# Designing a minibinder for Aquabacterium serine O-acetyltransferase

Target, serine O-acetyltransferase: MSWAEVVAADLRANWGQGGWRGFVSAMLYHPGFSAVFHHRVAQAMWARGHKRIAQVLCKRNVVRTGCHLHLDARIGPGLSLPHPVGVVVGSGVVIGEGVTLYQNVTLGRGRGRSHYPFIEDRVVVYPQSVIAGGVRVGSGATIGACCLVMDDVPAGAVVRGRASSVPGPGLADMDGHATPH

Starting binder: SDLDDLDALSDKDFLKLMVAMYKFMLARAKAEAEGSEESSKEASKAMKEFKKEMKKLAKKDPNFVENMVKYMKEKGYSDEVIDRYKDDYYFMMN

The predicted pose of the binder on its target:
Amino acid sequence: MSWAEVVAADLRANWGQGGWRGFVSAMLYHPGFSAVFHHRVAQAMWARGHKRIAQVLCKRNVVRTGCHLHLDARIGPGLSLPHPVGVVVGSGVVIGEGVTLYQNVTLGRGRGRSHYPFIEDRVVVYPQSVIAGGVRVGSGATIGACCLVMDDVPAGAVVRGRASSVPGPGLADMDGHATPH
Amino acid sequence: SDLDDLDALSDKDFLKLMVAMYKFMLARAKAEAEGSEESSKEASKAMKEFKKEMKKLAKKDPNFVENMVKYMKEKGYSDEVIDRYKDDYYFMMN
């Protein structure tokens, strides 16, 4: 795909209107598309060896959108960021086509790990989830909110976060908040 | 995909505006990185070219802002956010 076709796919993924009207509207009003477009420009400069310019573009993107897409992440067309704030895509991460990342999602190397996640096509990652290490998330998988994913996820699988529960009356009657054993 | 081609890929105005924005972003980033008088002049020139493209497109669609506001309201944006973006649009056009 040409660079322009990639941007058009990003526009469709983040905004409902195409063409120059869609581009203007999304750049002004959709911080997710703005974040992705800034990254496409920054990465193009990075790949051509214009590292200082790319770093400035990346920094401006972080300041404006709260979204940190690392310059050497490889991100396929049609990245959707409904709420880019707190999204971190770490160095070396690979993202396929048509992926959706909600707010406060982290894709990165875990402590003591040497590899970054590989996110296949059409994966959806819901808010506040962390995907860490050399993990492969299979195409069309759904990662629920507040998940810590450190193992491979099969294609089409649904990973669910654990819902909080209110402890029974016995736990609620502890005095002084004793340290667990 | 023919509708996608007409709206996104075959639209000469879209390509021109995208290139103008790209050039402005590069020139501004270069000026910030280098700090030279020449790079600052390049950034100013690129901004003027981008504004020129925007003004040409605005003349083609005098209802653009009204349609934009309608779309933003449908997406649930607050009046405060909408007013700020309207101000940004008109500032860019002047």

All structures and binding outcomes here are computed predictions, not measurements.

## Binder helix 1 and its flanking contacts

Does M21L+K30M+Y77T gain or lose affinity? Binder M21 sits against target F23, M27 and F37, K30 touches target I53, and Y77 hydrogen-bonds to the backbone of target Y29.

Predicted affinity falls sharply. The variant cannot be placed reliably on the target, so no contacts show which substitution is responsible.

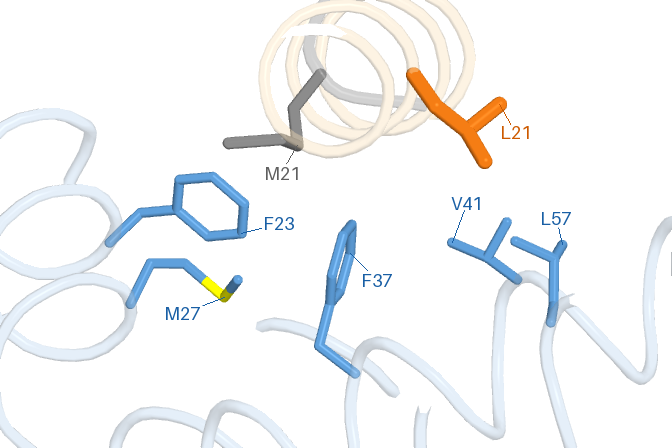
M21L is shown beside target F23, M27 and F37, with the old side chain gray, the new one orange and target residues blue. Throughout, dashed lines are the polar contacts of just the one model drawn; only those that persist from model to model count as bonds in the text.

Is E32M deleterious to binding? Binder E32, in helix 1, rests on target V56 and forms salt bridges with target K59 and R60.

Yes, severely so in the prediction, and no dependable bound arrangement emerges. Losing both salt bridges may unsettle this particular design, though that does not establish a general need for charge here.

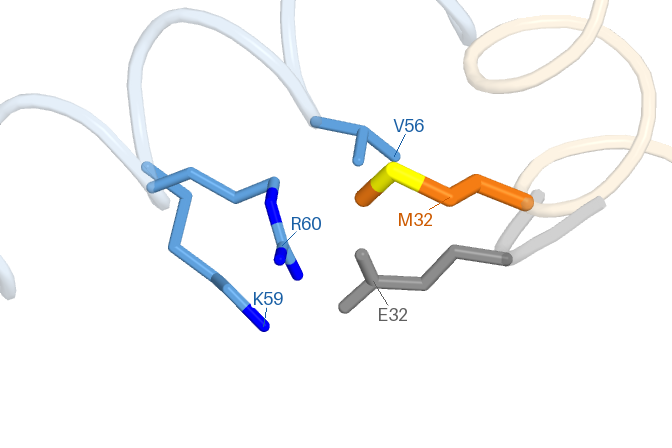
E32M is overlaid on the earlier design's pose beside target V56, K59 and R60.

What does D11E+R28Q+Y85F do to binding? Binder D11 hydrogen-bonds to the backbone of target W20, R28 lies against the like-charged target R60, and Y85 contacts target L28 and Y29.

It greatly weakens predicted binding. Binder E11 loses the hydrogen bond and Q28 only grazes target R60, while F85 keeps both partners. The lost contacts may outweigh any relief of charge repulsion.

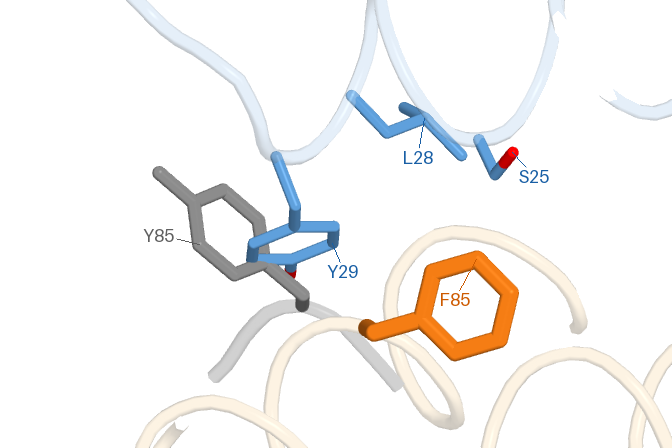
Y85F is shown with target S25, L28 and Y29.

How should F14A+L57I+M93K compare with the best design so far? Binder F14 nestles among target L11, G19, W20 and F23, binder L57 touches target W20, and M93 has no lasting partner.

Binding is expected to be impaired. Binder A14 reaches only target G19 and W20, I57 keeps its contact, and K93 makes none. Removing the ring plausibly leaves hydrophobic surface uncovered, but that substitution is not tested alone.

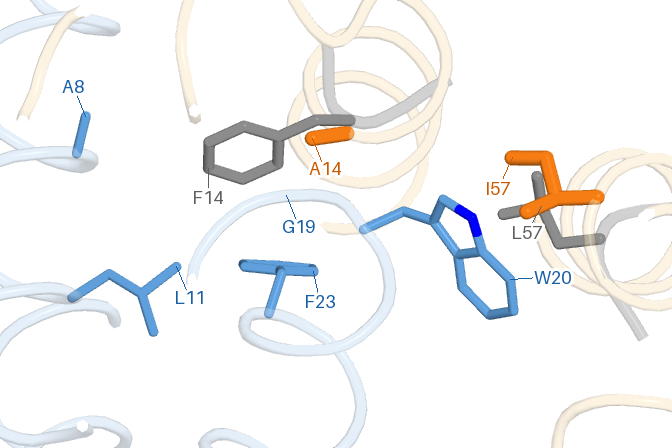
F14A and L57I are shown with target L11, G19, W20 and F23.

Should you prioritize A8S+M18L+L26D? Binder A8 brushes target A8 and G19, M18 spans target W3, A4, V7, F23 and F37, and L26 meets target V41 and M45.

No, predicted binding drops steeply, leaving no trustworthy model of the complex. A short, charged aspartate could be costly beside nonpolar side chains, but the other substitutions may matter too.

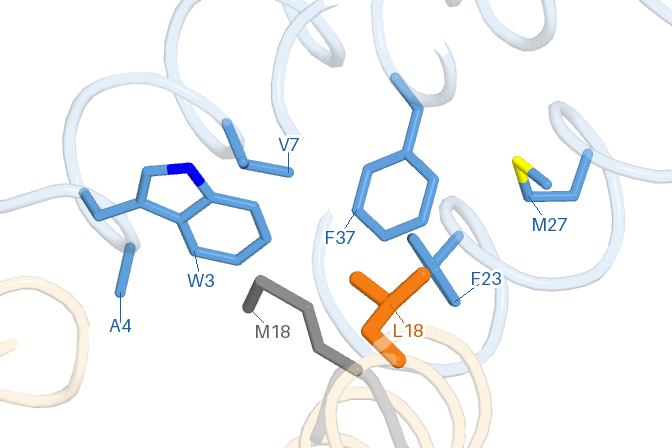
M18L is overlaid on the earlier design's pose among target W3, V7, F23 and F37.

Does M25I+A29L+L57E raise or lower affinity? Binder M25 contacts target F37, H38, V41 and L57, A29 faces target V56 and L57, and the binder's own L57 touches target W20.

It lowers computed affinity greatly, and the binder's placement becomes uncertain. Crowding along helix 1 and a new charge beside target W20 are both possible causes. The starting design remains the best so far.

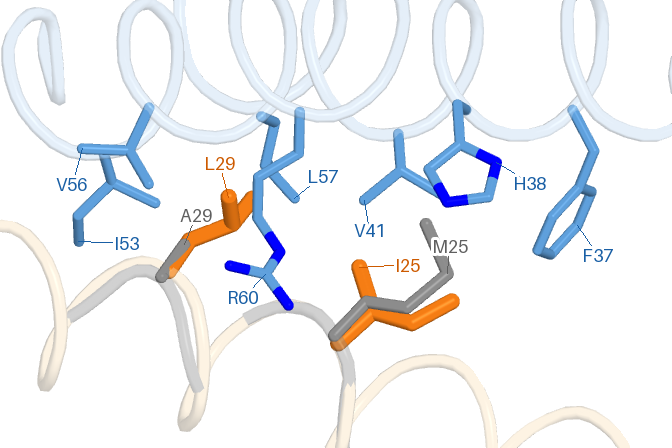
M25I and A29L are overlaid on the earlier design's pose near target F37, H38, V56 and L57.

## Around target R52, W3 and M45

Does A33L harm binding? Binder A33, in helix 1, only just reaches target R52 and V56.

No, it is predicted to help, and it is carried forward. Binder L33 settles against target R52, I53 and V56. The larger side chain probably buries surface that alanine leaves open, outweighing some packing lost at binder M18 and L26.

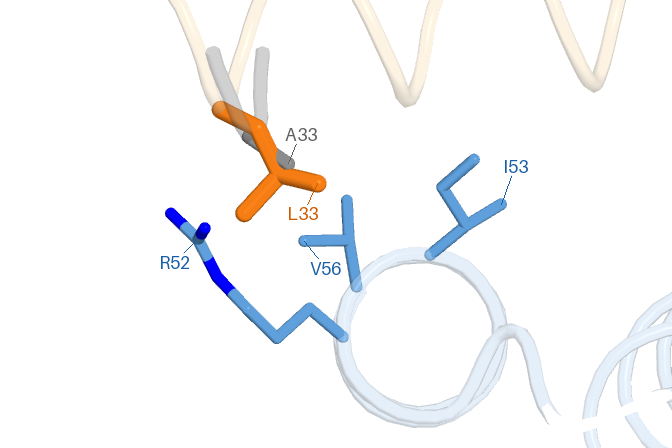
A33L is shown with target R52, I53 and V56.

What happens to binding with L9W+L33A+Y77F? Binder L9 touches target E5, L33 covers target R52, I53 and V56, and Y77 now skims target W15 and Y29.

Modelled binding weakens. Neither W9 nor F77 holds a contact with the target, and A33 trades its packing for a backbone hydrogen bond to target R52. Undoing A33L, which helps on its own, likely explains at least part of the loss.

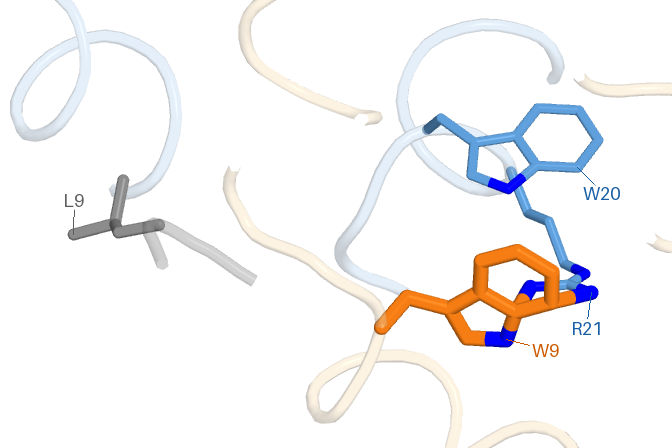
L9W is shown near target W20 and R21, with the old binder overlaid on the new pose.

Does D13S+M18Q+Y71F deserve priority? Binder D13 touches target W20, M18 contacts target A4, V7 and F23, and Y71 leans on target W15 and hydrogen-bonds to its backbone.

Not particularly, since predicted binding is about the same, and the set is not kept. Binder S13 still touches target W20, and F71 contacts target W15 and Q17 without the hydrogen bond. Binder Q18 retains target V7 and F23 and hydrogen-bonds to target W3, so gains and losses may cancel.

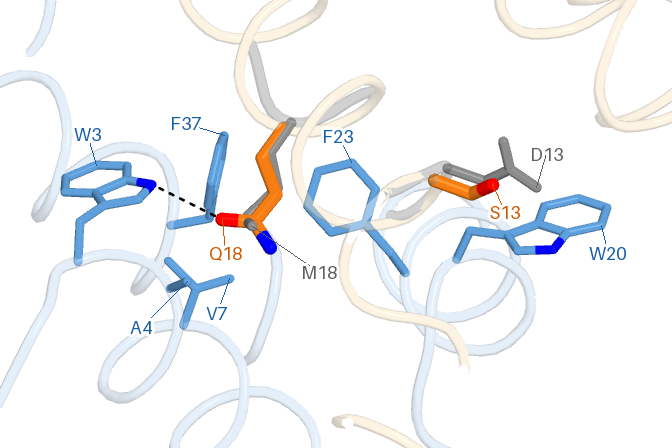
M18Q and D13S are shown with target W3, V7, W20 and F23.

What outcome do you expect from L26R? In the best design so far, binder L26 rests against target M45.

Predicted binding improves, and L26R is kept. Binder R26 still contacts target M45, and M18 regains target W3. Unlike aspartate, arginine may pack with its long stem while holding its charge toward solvent, although the contacts do not clearly explain the gain.

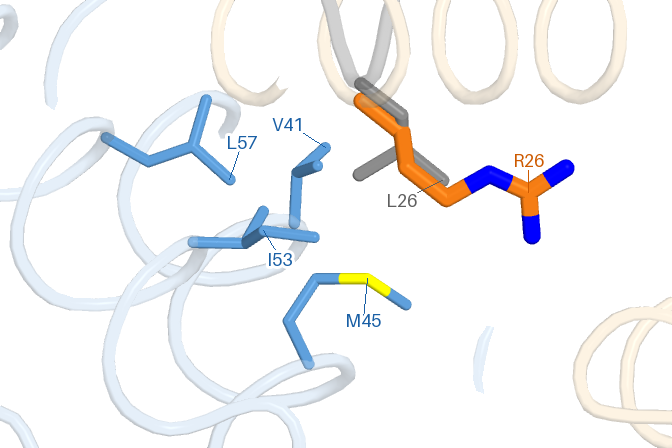
L26R is shown with target V41, M45, I53 and L57.

## Around target Q17, Y29 and R60

Does S10D+M68Q+V81E gain or lose affinity? Binder S10 has no regular partner, M68 in helix 3 touches target S25, and V81 in helix 4 touches target Y29.

It gains predicted affinity, and all three substitutions go forward. Binder Q68 hydrogen-bonds to target Q17 and S25, E81 adds a hydrogen bond to target Y29, and D10 remains free. Pairing these polar target groups plausibly helps, though no single substitution can be credited.

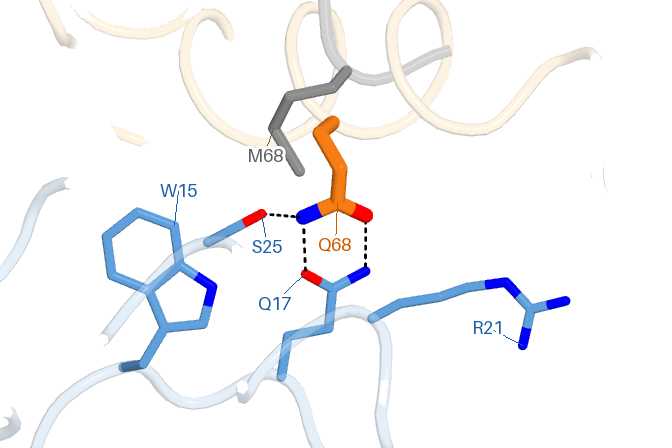
M68Q is shown with target W15, Q17, R21 and S25.

Is D5Q+R28T+E81F deleterious? Binder D5 forms a salt bridge with target R48, R28 lies against target R60, and E81 hydrogen-bonds to target Y29.

Yes, computed binding suffers. Binder T28 hydrogen-bonds to target R60, but Q5 loses the salt bridge and F81 keeps only packing with target Y29. Binder L6 and L9 also lose their contacts, so a loosened N-terminal loop may contribute.

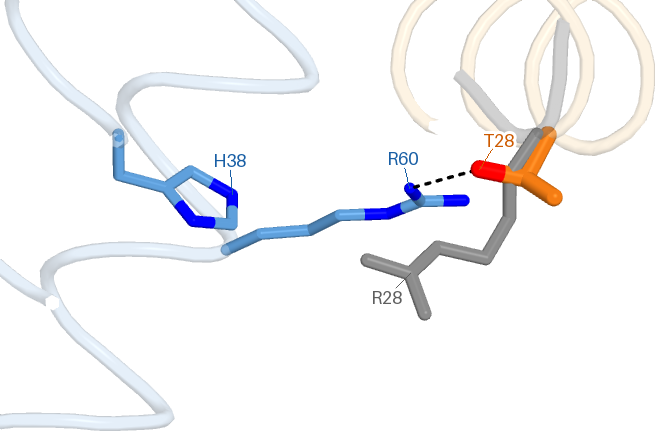
R28T is shown with target H38 and R60.

What does E32I do to binding? Binder E32 still rests on target V56, but its salt bridge is now with target R60 alone.

Nothing notable: predicted binding holds steady, and E32 stays. Binder I32 lies against target V56 and R60, so nonpolar packing may compensate for the salt bridge in this design.

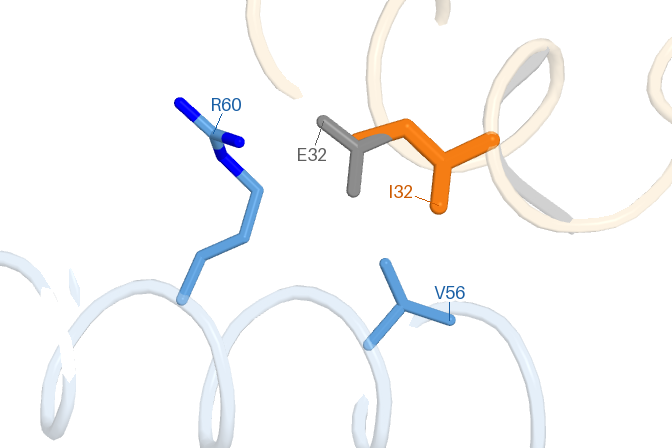
E32I is shown with target V56 and R60.

How is D13N+E32M+Y71A expected to fare? Binder D13 touches target W20, E32 engages target V56 and R60, and Y71 lies on target W15 and Q17, hydrogen-bonding to the W15 backbone.

Predicted binding is worse than for the best design so far. Binder N13 keeps its contact, M32 retains only target V56, and A71 loses touch with the target. The missing ring and the unreplaced contact with target R60 could both contribute.

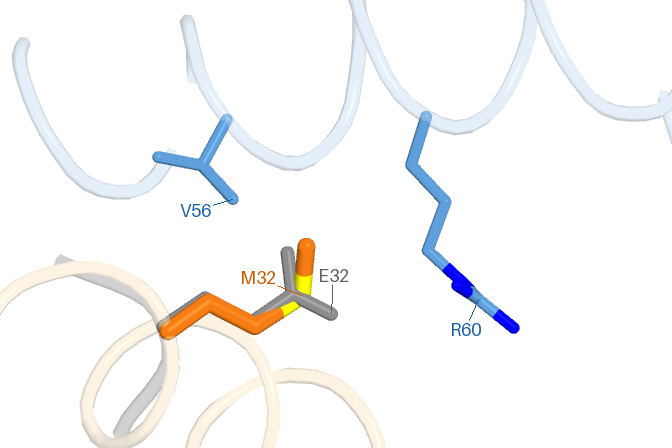
E32M is shown with target V56 and R60.

## Around target W20, F37 and L28

Should you put A8P+D11E+L57I first when choosing binders to make? Binder A8 lightly brushes target S2 and E5, D11 grazes target G19 and W20, and binder L57 contacts target W20.

There is no particular reason to, as modelled binding is much the same, and the set is dropped. Binder P8 and E11 make no lasting contacts, while I57 keeps target W20. The binder's N-terminal loop exchanges contacts at L6 and L9 for others at D2 and L3, suggesting it is adaptable.

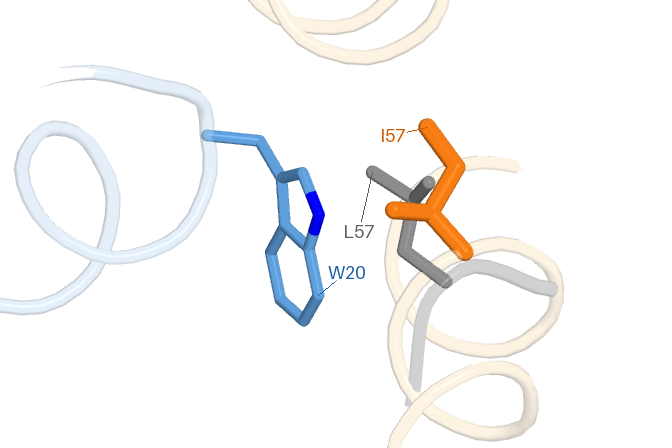
L57I is shown with target W20.

Does affinity rise or fall with M25H? Binder M25, in helix 1, sits among target F37, H38, V41 and L57.

Neither: predicted affinity is about unchanged, and M25 stays. Binder H25 contacts only target F37 and H38, where packing between rings may offset the lost aliphatic contacts.

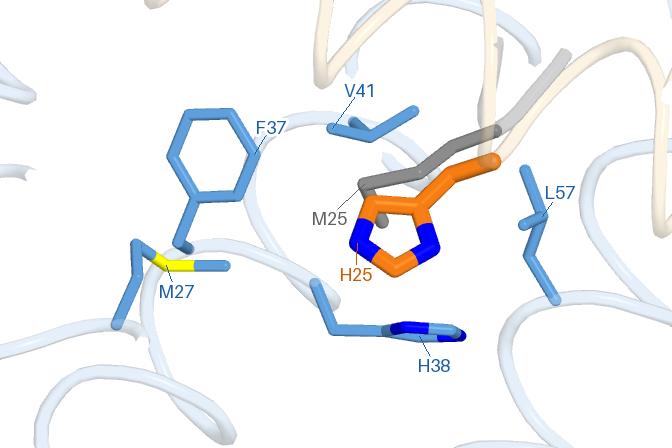
M25H is shown with target F37, H38, V41 and L57.

Is Y89F harmful to binding? Binder Y89, in helix 4, lies against target V24 and L28.

No, it is predicted to be neutral, and Y89 is retained. Binder F89 keeps both partners, which suggests that the hydroxyl adds little on this nonpolar patch.

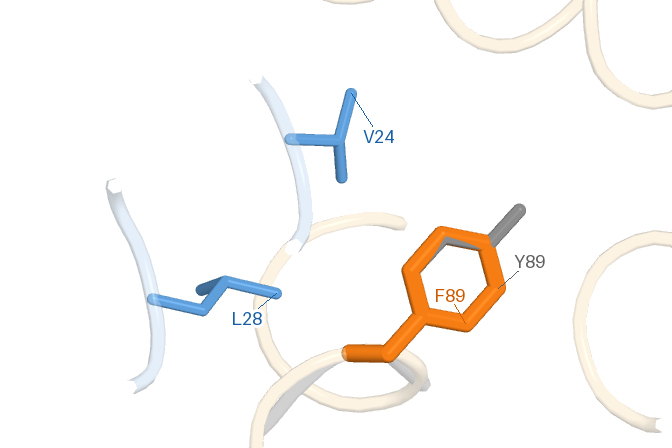
Y89F is shown with target V24 and L28.

What does L6V+Y22A+D88R do to binding? Binder L6 touches target W3, Y22 spreads over target W3, V41, A44 and M45, and D88 scarcely reaches target L28.

It strengthens predicted binding, and all three substitutions are kept. Binder V6 loses contact and A22 retains only target V41, but R88 lies along target L28 and Y29 and hydrogen-bonds to the L28 backbone. These additions may outweigh the lost packing, though the individual effects cannot be separated.

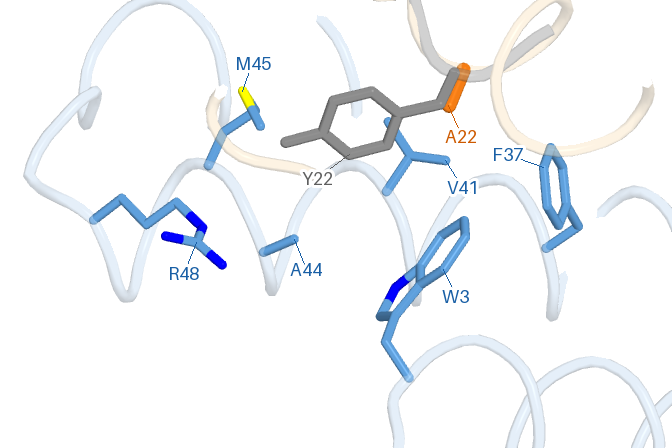
Y22A is shown with target W3, V41, A44 and M45.

## The interface as a whole

The best design overall carries L6V+S10D+Y22A+L26R+A33L+M68Q+V81E+D88R and is predicted to bind far better than the starting binder, with a confidently modelled interface.

Its sequence: SDLDDVDALDDKDFLKLMVAMAKFMRARAKAELEGSEESSKEASKAMKEFKKEMKKLAKKDPNFVENQVKYMKEKGYSDEEIDRYKDRYYFMMN

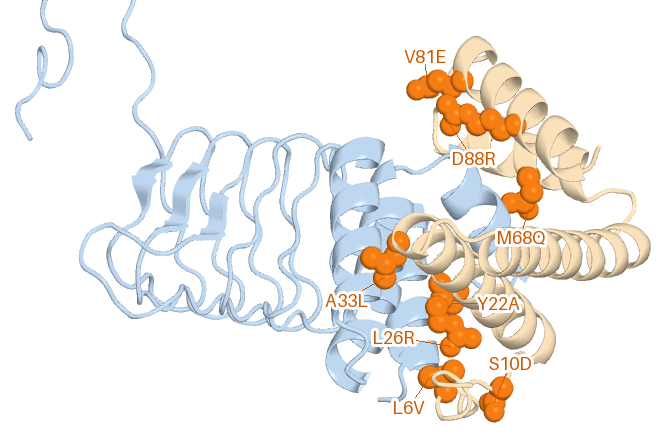
The whole final complex is shown with the target pale blue, the binder pale orange and side chains that differ from the start as orange spheres.

The predictions favor a hydrophobic face on binder helix 1. Its F14, L17, M18 and M21 gather around target F23, while M25, A29 and L33 continue across target F37, L57 and V56. Leucine over alanine at binder position 33 and arginine over leucine at 26 are the individually supported gains. Binder position 22 can be small, 25 tolerates histidine, and 18 accepts glutamine in the combination tried.

Elsewhere, the favored binder covers target W20 with nonpolar L57 and F64, and target W15 with a ring at position 71. Long polar side chains appear to suit the surface around target Q17, S25, L28 and Y29, although binder Q68, E81 and R88 each arrive alongside other substitutions.

The predictions argue against methionine at binder position 32, where glutamate or, in a later design, isoleucine maintains contact with target R60. More tentatively, since the evidence comes from combined substitutions, they disfavor shrinking binder F14 or Y71 to alanine and placing acidic side chains at binder positions 26 or 57.